Designing a nanobody against a type II methyltransferase

The chemical problem at this site was how to cover a mixed surface. The target, a type II methyltransferase, presented helices and loops in which leucines, prolines and a methionine lay among charged and amide side chains. A binder had to bury the greasy parts without stranding the polar ones. Nothing was tested in an assay, and all structures and effects on binding here were model predictions.

Target sequence: MTKLYNGDCRTIIKDIKPENCIVVTDPPFNVGYHYNSYSDNMAEADYYKMLDEVLSGQFVIIHYPESIYKLAIHKRQAPEKVVSWVYNSNTGKQHRDIAFFNIKPDFSKVRQPYKNPDDKRIAERIRGGAEGAKLYDWWEINQVKNVSKEKTEHPCQMPLEVMMNIIGILPEGYTILDPFMGSGTTGEACRLLERDFIGIELDRKYFKIAKNRIESLLF

Starting nanobody: QVQLVESGGGLVQAGGSLRLSCAASGLTFINNNVGWFRQAPGKEREFVAAIFYLNIIKYADSVKGRFTISRDNSKNTQYLQMNSLKPEDTAVYYCAAGSLSYSALLAGFDYWGQGTQVTVSS

Backbone model:
């Protein structure tokens, strides 16, 4: 089951009243970068109030560590687990965190690709039938490289591997809700992992990108 | 330099079986999405089967229950076991591989073999 909505997430959530969900989302950063239809320059208090309204119960947020700390202070609640997602960047921001609130993820459910498959010890394990490395609580996964202003309609797109890891370690039996789905990477991961998904995107252009990506999967 | 080489195609009677193989050099299948596509004359290339990140296996509806994709990481080879073949399965079959990336699932395999012909006679 996949349901996609174009509109304001707070309005849509009130209308559809989703039950039995885990929120998984990469929300707007509120750091002065611009998205087409979404303001990324709210007063800080209004920004965290908006996040608090959307992120309740069981949720996973992907954000800069400092923003996750501010959200945790606002909620007076620490996350159960944090994963560090690291990548190469020419800026002073070479990582984001993935914070699990009210959820205990199970890292044993996921094996990740070997970084060095040609290493003698790893090659021997592969010959012995090993299917991948232990999933750590830090992930080195490059950001999406093929985004260009002329060809892409979303300025910042999440890597599929990051979203598949997140969803793969979550408890079964919940619908995944992304109230800021952007270009739809969370929904694509849910289709692959056969998880029920609800996606919400305010910007009509980004909604069309996400809908096409999620609905064009050939399986 | 990446090369994917298919083998195992041929002529087979309806109801028969065939096993395609694809050996890779210049990349490792364990760290890549791997898949099979096919193209019948006058038709667009269509998805058949793939192994994605986290060993997620997907099949086109038209082949579910009849075809099985697998890989042997120790030989850097992937396979397509095709059972209960139908004349509609007649096509050139292509081995594919690609890194997991944004939108790779839609368009997305970076490397392709030359193809192997499968012909199913009635």
């Amino acid at each position: 089951m996949t349901k996609l909505y174009n509109g304001d997430c707070r309005t849509i959530i009130k209308d559809i009243k989703p039950e039995n969900c885990i929120v998984v989302t990469d929300p707007p950063f509120n750091v002065g970068y611009h998205y087409n239809s979404y303001s990324d320059n709210m007063a800080e208090a209004d920004y965290y109030k908006m996040l608090d309204e959307v992120l309740s119960g069981q949720f996973v947020i992907i954000h800069y560590p400092e923003s996750i700390y501010k959200l945790a202070i606002h909620k007076r609640q620490a996350p159960e687990k944090v994963v560090s997602w690291v990548y190469n960047s020419n800026t002073g921001k070479q990582h984001r965190d993935i914070a699990f609130f009210n959820i205990k993820p199970d890292f044993s459910k996921v094996r990740q690709p070997y970084k060095n498959p040609d290493d003698k010890r790893i090659a021997e394990r592969i010959r012995g039938g090993a299917e991948g490395a232990k999933l750590y609580d830090w992930w080195e996964i490059n950001q999406v490289k093929n985004v260009s202003k002329e060809k892409t309609e979303h300025p910042c797109q999440m890597p599929l591997e990051v979203m598949m890891n997140i969803i793969g370690i979550l408890p079964e039996g919940y619908t995944i809700l992304d109230p800021f789905m952007g270009s739809g990477t969370t929904g694509e991961a849910c289709r692959l992992l056969e998880r029920d998904f609800i996606g919400i995107e305010l910007d009509r252009k980004y909604f069309k990108i996400a809908k096409n990506r999620i609905e064009s999967l050939l399986f | 330099q990446v090369q994917l080489v298919e083998s195992g195609g041929g002529l087979v009677q309806a109801g028969g079986s065939l096993r395609l193989s694809c050996a890779a050099s210049g990349l490792t299948f364990i760290n890549n999405n791997v898949g099979w596509f096919r193209q019948a004359p006058g038709k667009e290339r269509e998805f058949v089967a793939a192994i994605f990140y986290l060993n997620i296996i997907k099949y086109a509806d038209s082949v579910k229950g009849r075809f099985t994709i697998s890989r042997d990481n120790s030989k850097n080879t992937q396979y397509l076991q095709m059972n209960s073949l139908k004349p509609e399965d007649t096509a050139v079959y292509y081995c594919a591989a690609g890194s997991l990336s944004y939108s790779a699932l839609l368009a997305g395999f970076d490397y392709w073999g030359q193809g192997t012909q499968v012909t199913v006679s009635s």

Numbering runs sequentially along each chain and follows no antibody scheme. Every swap was made in the binder, and the residues it touched belonged to the target. Each trial was compared with the reference, meaning the best design up to that point.

1. The first swap was F to V at position 52, in CDR2, where the ring packed against target L192 and F219. Taken alone, this variant was predicted to bind less tightly than the reference. Valine only grazed those two residues, probably because it was too short to fill the ring's space.

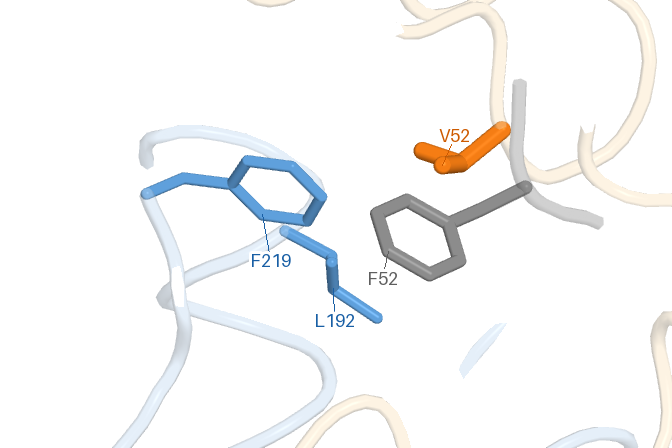
F to V at position 52 beside target L192 and F219, with the old side chain gray, the new one orange and target residues blue, as in all close-ups. Here and below, any dashes link polar atoms that lie close in one sampled model; the text follows the consensus of the predictions, so the two can differ.

2. Next came L to K at position 100, a CDR3 residue that only brushed target E161. The variant was predicted to be affinity-lowering. Lysine packed on P113 and formed a salt bridge with E161, but binder F52, Y53 and L105 each lost a contact. The ion pair may not have repaid those losses and the cost of stripping water from the charges.

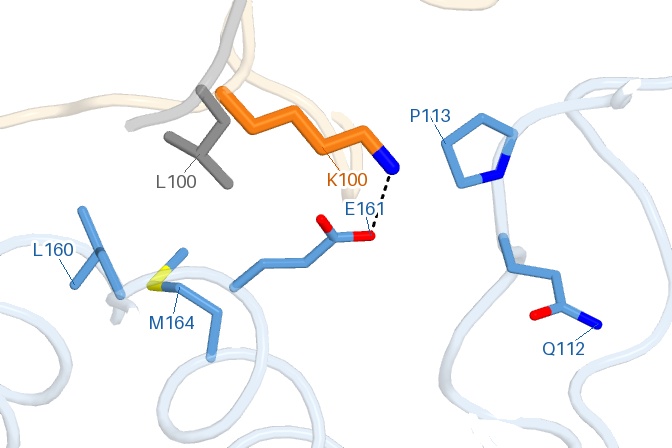
L to K at position 100, with target P113, L160 and E161.

3. This trial paired I to V at position 56, in CDR2, with L to H at position 106, in CDR3. I56 packed on target L193, while L106 had no steady partner. The model expected binding to rise, and the pair became the new reference. V56 lay against L192 instead, and H106 just reached L218. The smaller side chain at 56 may have fitted better, but neither swap was tested alone.

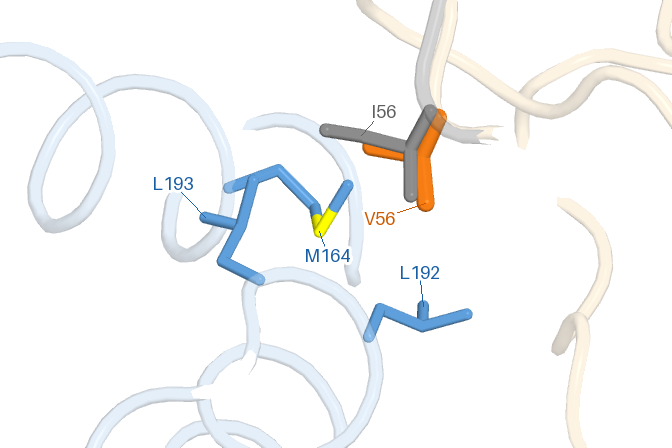
I to V at position 56, with target M164, L192 and L193.

4. The swaps were L to F at position 54, which packed on target V110 and M164, and L to N at position 105, which lay against F219. Grafting them onto the reference loosened its predicted grip. F54 kept both partners and added N165, but N105 only skimmed L218, and binder S103 lost its hydrogen bond to E188. Either crowding by the ring or the loss of a greasy contact could have been responsible.

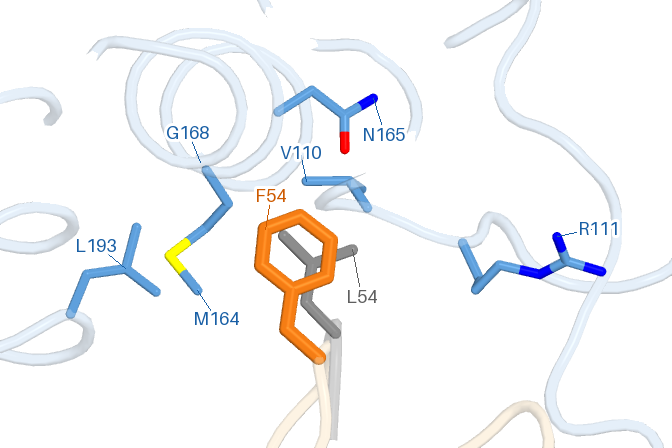
L to F at position 54, with target V110, M164 and N165.

5. Y to I at position 53 replaced a CDR2 ring that packed on target P113, E161, M164 and N165 and hydrogen-bonded to N165. This variant was predicted to bind far less tightly than the reference. Isoleucine retained only E161 and M164, and binder N31 lost its hydrogen bond to the Y114 backbone. The position seemed to need more than hydrophobic bulk, since isoleucine offered N165 no polar group.

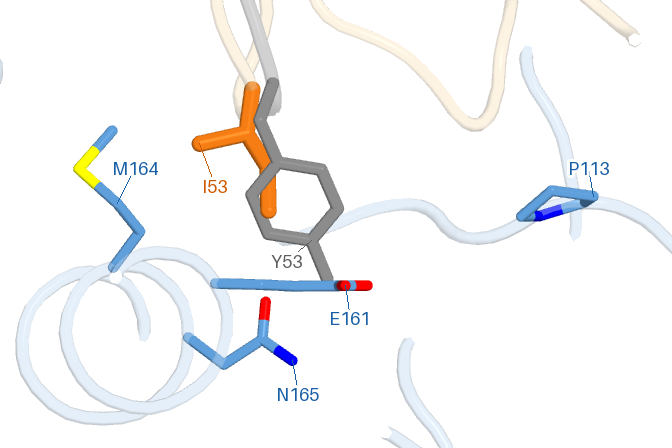
Y to I at position 53, with target P113, E161, M164 and N165.

6. Y to Q at position 53 came with L to S at position 54, altering the neighbors that together covered target V110, P113, E161, M164 and N165. The variant was predicted to be strongly affinity-lowering. The model could not place it with confidence, so there were no contacts to interpret. Removing a ring and a leucine plausibly left too little nonpolar surface.

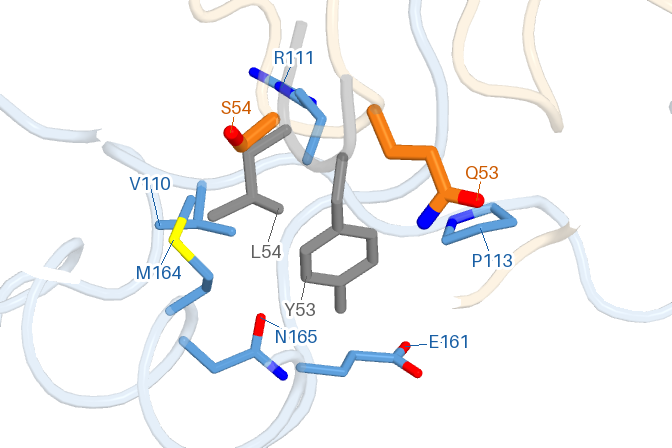
Y to Q at position 53 and L to S at position 54, with target V110, P113, M164 and N165.

7. This trial combined V to L at position 56, which rested on target L192, with Y to F at position 102, a CDR3 residue against K149. The model expected binding to fall sharply. L56 stayed on L192, F102 moved to L160 and M164, and the bond from binder S103 to E188 disappeared. A rearranged CDR3 may have been costly, though the two swaps could not be separated.

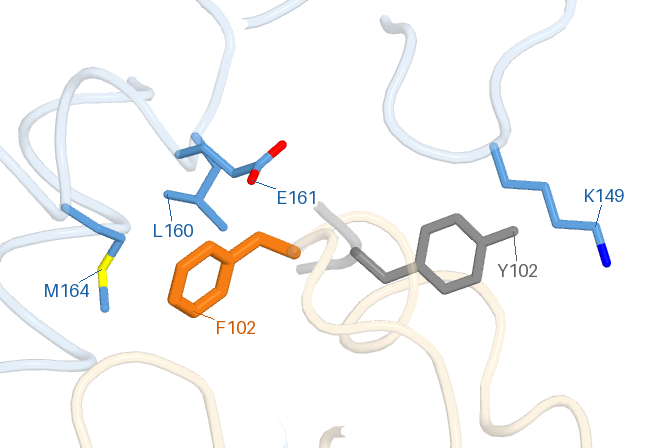
Y to F at position 102, with target K149, L160 and M164.

8. V to D at position 56, against target L192, was joined by S to G at position 101, which lightly touched E150, L160 and E161. Grafting in the pair greatly loosened the predicted grip. No reliable binding arrangement emerged. A carboxylate beside a leucine and a more flexible CDR3 were both plausible liabilities.

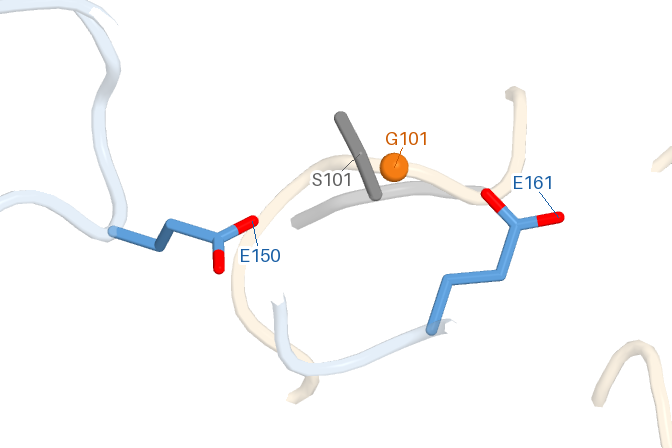
S to G at position 101, with target E150 and E161.

9. Y to H at position 53 again replaced the ring that touched target P113, E161 and M164 and hydrogen-bonded to N165. Taken alone, this variant was predicted to bind more tightly, and it became the reference. Histidine kept the E161 and M164 packing and the N165 bond, while binder L100 gained a backbone-to-backbone hydrogen bond with E161. Unlike isoleucine, a compact polar ring could apparently satisfy N165, and it may have let CDR3 settle closer than tyrosine did.

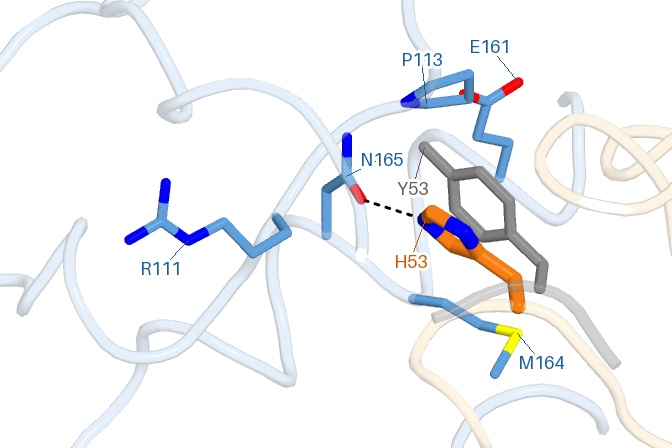
Y to H at position 53, with target E161, M164 and N165.

10. The swaps were Y to W at position 59, at the fringe of target L218 and F219, and S to R at position 103, which hydrogen-bonded to E188. The variant was predicted to be strongly affinity-lowering. W59 only brushed F219, R103 found no steady partner, and binder L100 and S101 lost their backbone bonds to E161 and L160. Arginine may have been too long for serine's place, although tryptophan could also have contributed.

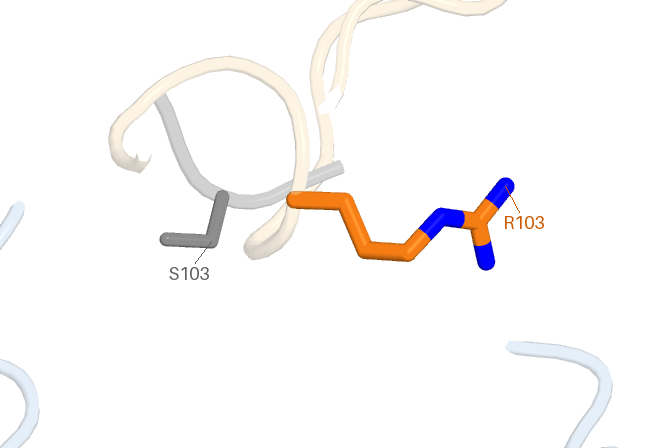
S to R at position 103, with the old binder laid onto the new pose and no target residue near enough to draw.

11. S to A at position 101 accompanied D to T at position 110, both in CDR3. S101 packed on target P159 and made a backbone bond with L160, while D110 formed a salt bridge with K149. The model expected binding to hold, and the reference was retained. A101 preserved both interactions, whereas T110 merely grazed V147. Neither the serine hydroxyl nor the salt bridge appeared essential.

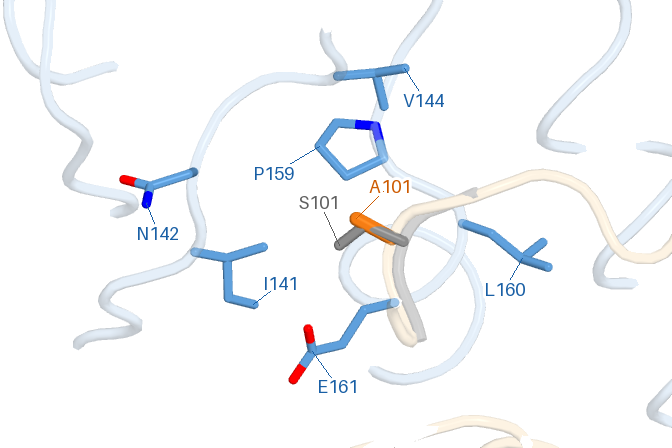
S to A at position 101, with target P159 and L160.

12. I to N at position 30, a CDR1 residue packed on target Y114, I126 and E131, came with S to K at position 103, the partner of E188. Adding both greatly weakened the predicted grip. The binder shifted, N30 only skimmed P113, and K103 had no steady contact. Losing the CDR1 packing and placing a long cation at 103 may each have mattered.

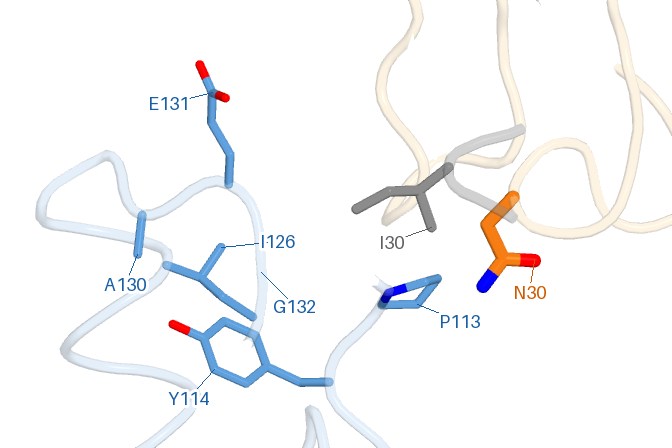
I to N at position 30, with target P113, Y114, I126 and E131.

13. V to T at position 56, on target L192, was paired with Y to F at position 102, which in this reference only brushed E150 and L160. The variant was predicted to bind far less tightly. T56 still met L192 and F102 made only glancing contacts, but binder L100 and S101 lost their backbone bonds. As in trial 7, CDR3 seemed disturbed, yet a simultaneous swap at 56 again obscured the cause.

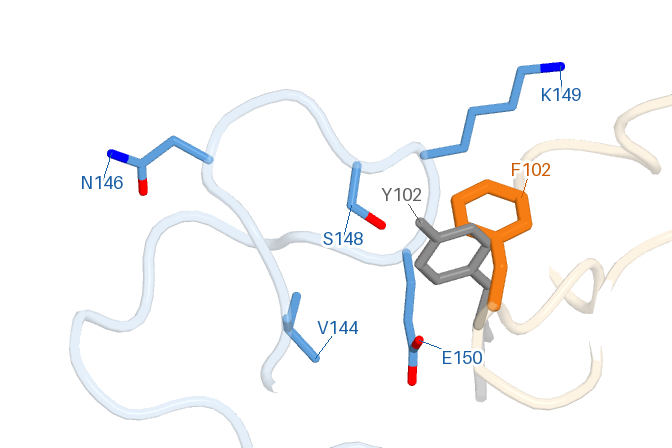
Y to F at position 102, with target S148, K149 and E150.

14. This trial made F to P at position 52, against target L192 and F219, and S to N at position 101, against P159 and L160. The variant was predicted to be strongly affinity-lowering. P52 kept its partners, but the binder shifted, N101 only grazed E150, and binder H53 lost its bond to N165. Proline may have distorted CDR2, or asparagine may have been too large for the close approach at 101.

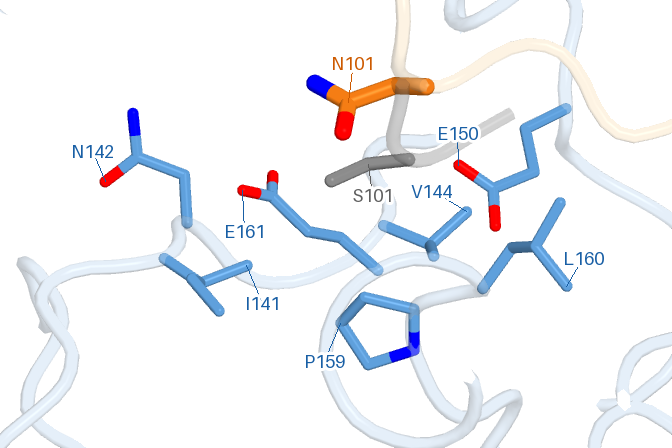
S to N at position 101, with target E150, P159 and L160.

15. L to Y at position 100 came with H to L at position 106. L100 packed on target P113 and E161 and made a backbone bond with E161, while H106 barely reached N212 and R213. The model expected binding to stay about level, so the reference stood. Y100 reproduced leucine's contacts, and L106 had no steady partner. Position 100 seemed to tolerate a large uncharged residue better than it had lysine.

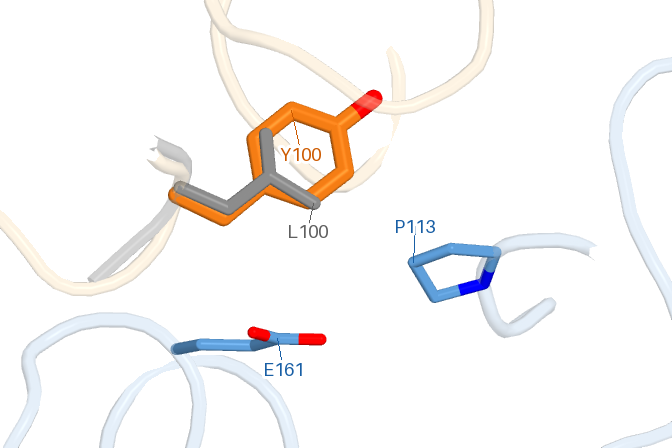
L to Y at position 100, with target P113 and E161.

16. N to H at position 32, a CDR1 residue without steady target contact, was combined with F to Y at position 52, on target L192 and F219. Grafting in both improved the predicted grip, making this the new reference. Y52 kept the same partners and H32 still had none. The contacts did not explain the gain, and neither swap could be credited alone.

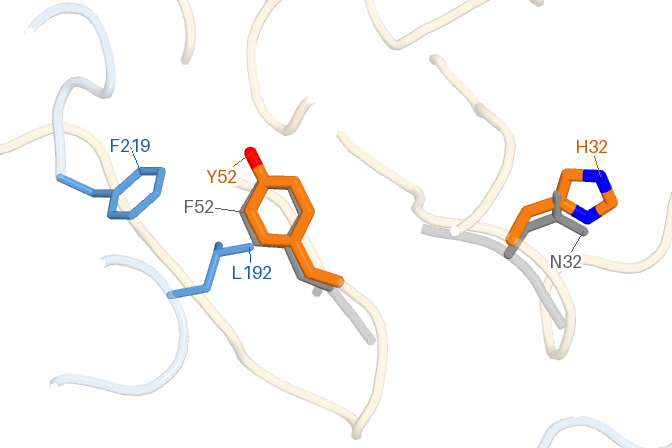
F to Y at position 52 and N to H at position 32, with target L192 and F219.

17. The swaps were K to Y at position 58 and S to Y at position 101. K58 packed on target L192 and F219, hydrogen-bonded to the L192 backbone and formed a salt bridge with E194, while S101 lay against P159 and L160. The variant was predicted to bind far less tightly, and the reference was kept. Its placement was too uncertain to read. Losing lysine's several interactions or crowding position 101 could each have accounted for the result.

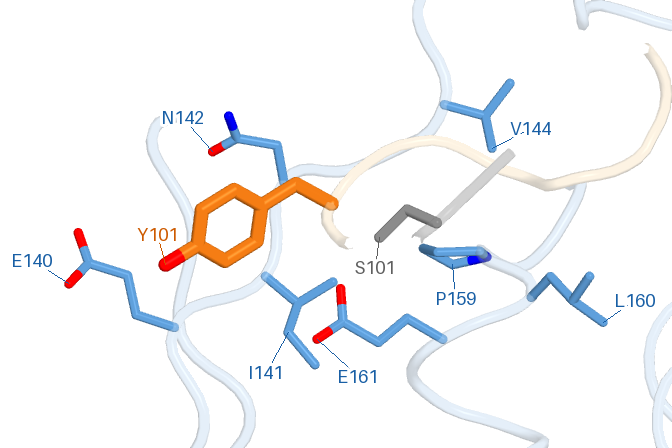
S to Y at position 101, with target P159, L160 and E161.

The best design overall came from trial 16 and carried H32, Y52, H53, V56 and H106. It was predicted to bind far better than the starting nanobody, with a confidently modelled interface.

Final nanobody: QVQLVESGGGLVQAGGSLRLSCAASGLTFINHNVGWFRQAPGKEREFVAAIYHLNVIKYADSVKGRFTISRDNSKNTQYLQMNSLKPEDTAVYYCAAGSLSYSALHAGFDYWGQGTQVTVSS

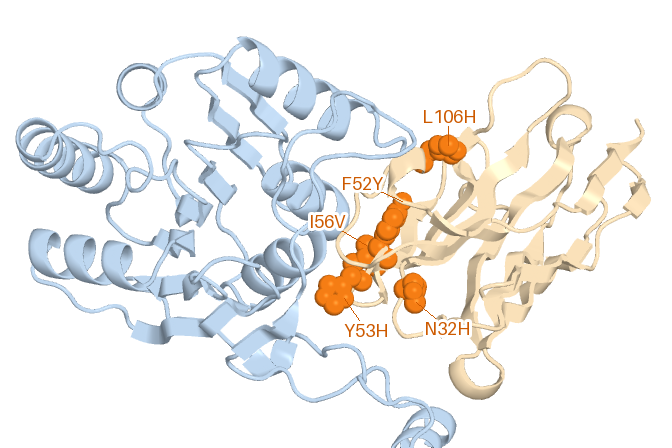
The final complex, with the target pale blue, the binder pale orange and side chains that differ from the start as orange spheres.

For this target, the predictions favored a CDR2 that combined packing with well-placed polar groups. Single swaps gave the clearest evidence, supporting an aromatic ring at 52 against target L192 and F219, and a polar ring at 53, preferably histidine, bonded to target N165. The best design also held hydrophobic side chains at binder positions 30, 54, 56 and 105, and a lysine at 58 that reached target E194.

In CDR3, the predictions favored preserving the backbone bonds to target L160 and E161, with leucine or tyrosine at 100, serine or alanine at 101, and serine at 103 facing target E188. They argued against valine at 52, isoleucine at 53 and lysine at 100. Paired swaps gave less certain warnings against glycine or larger residues at 101, phenylalanine at 102, long cations at 103, and polar replacements at the hydrophobic positions.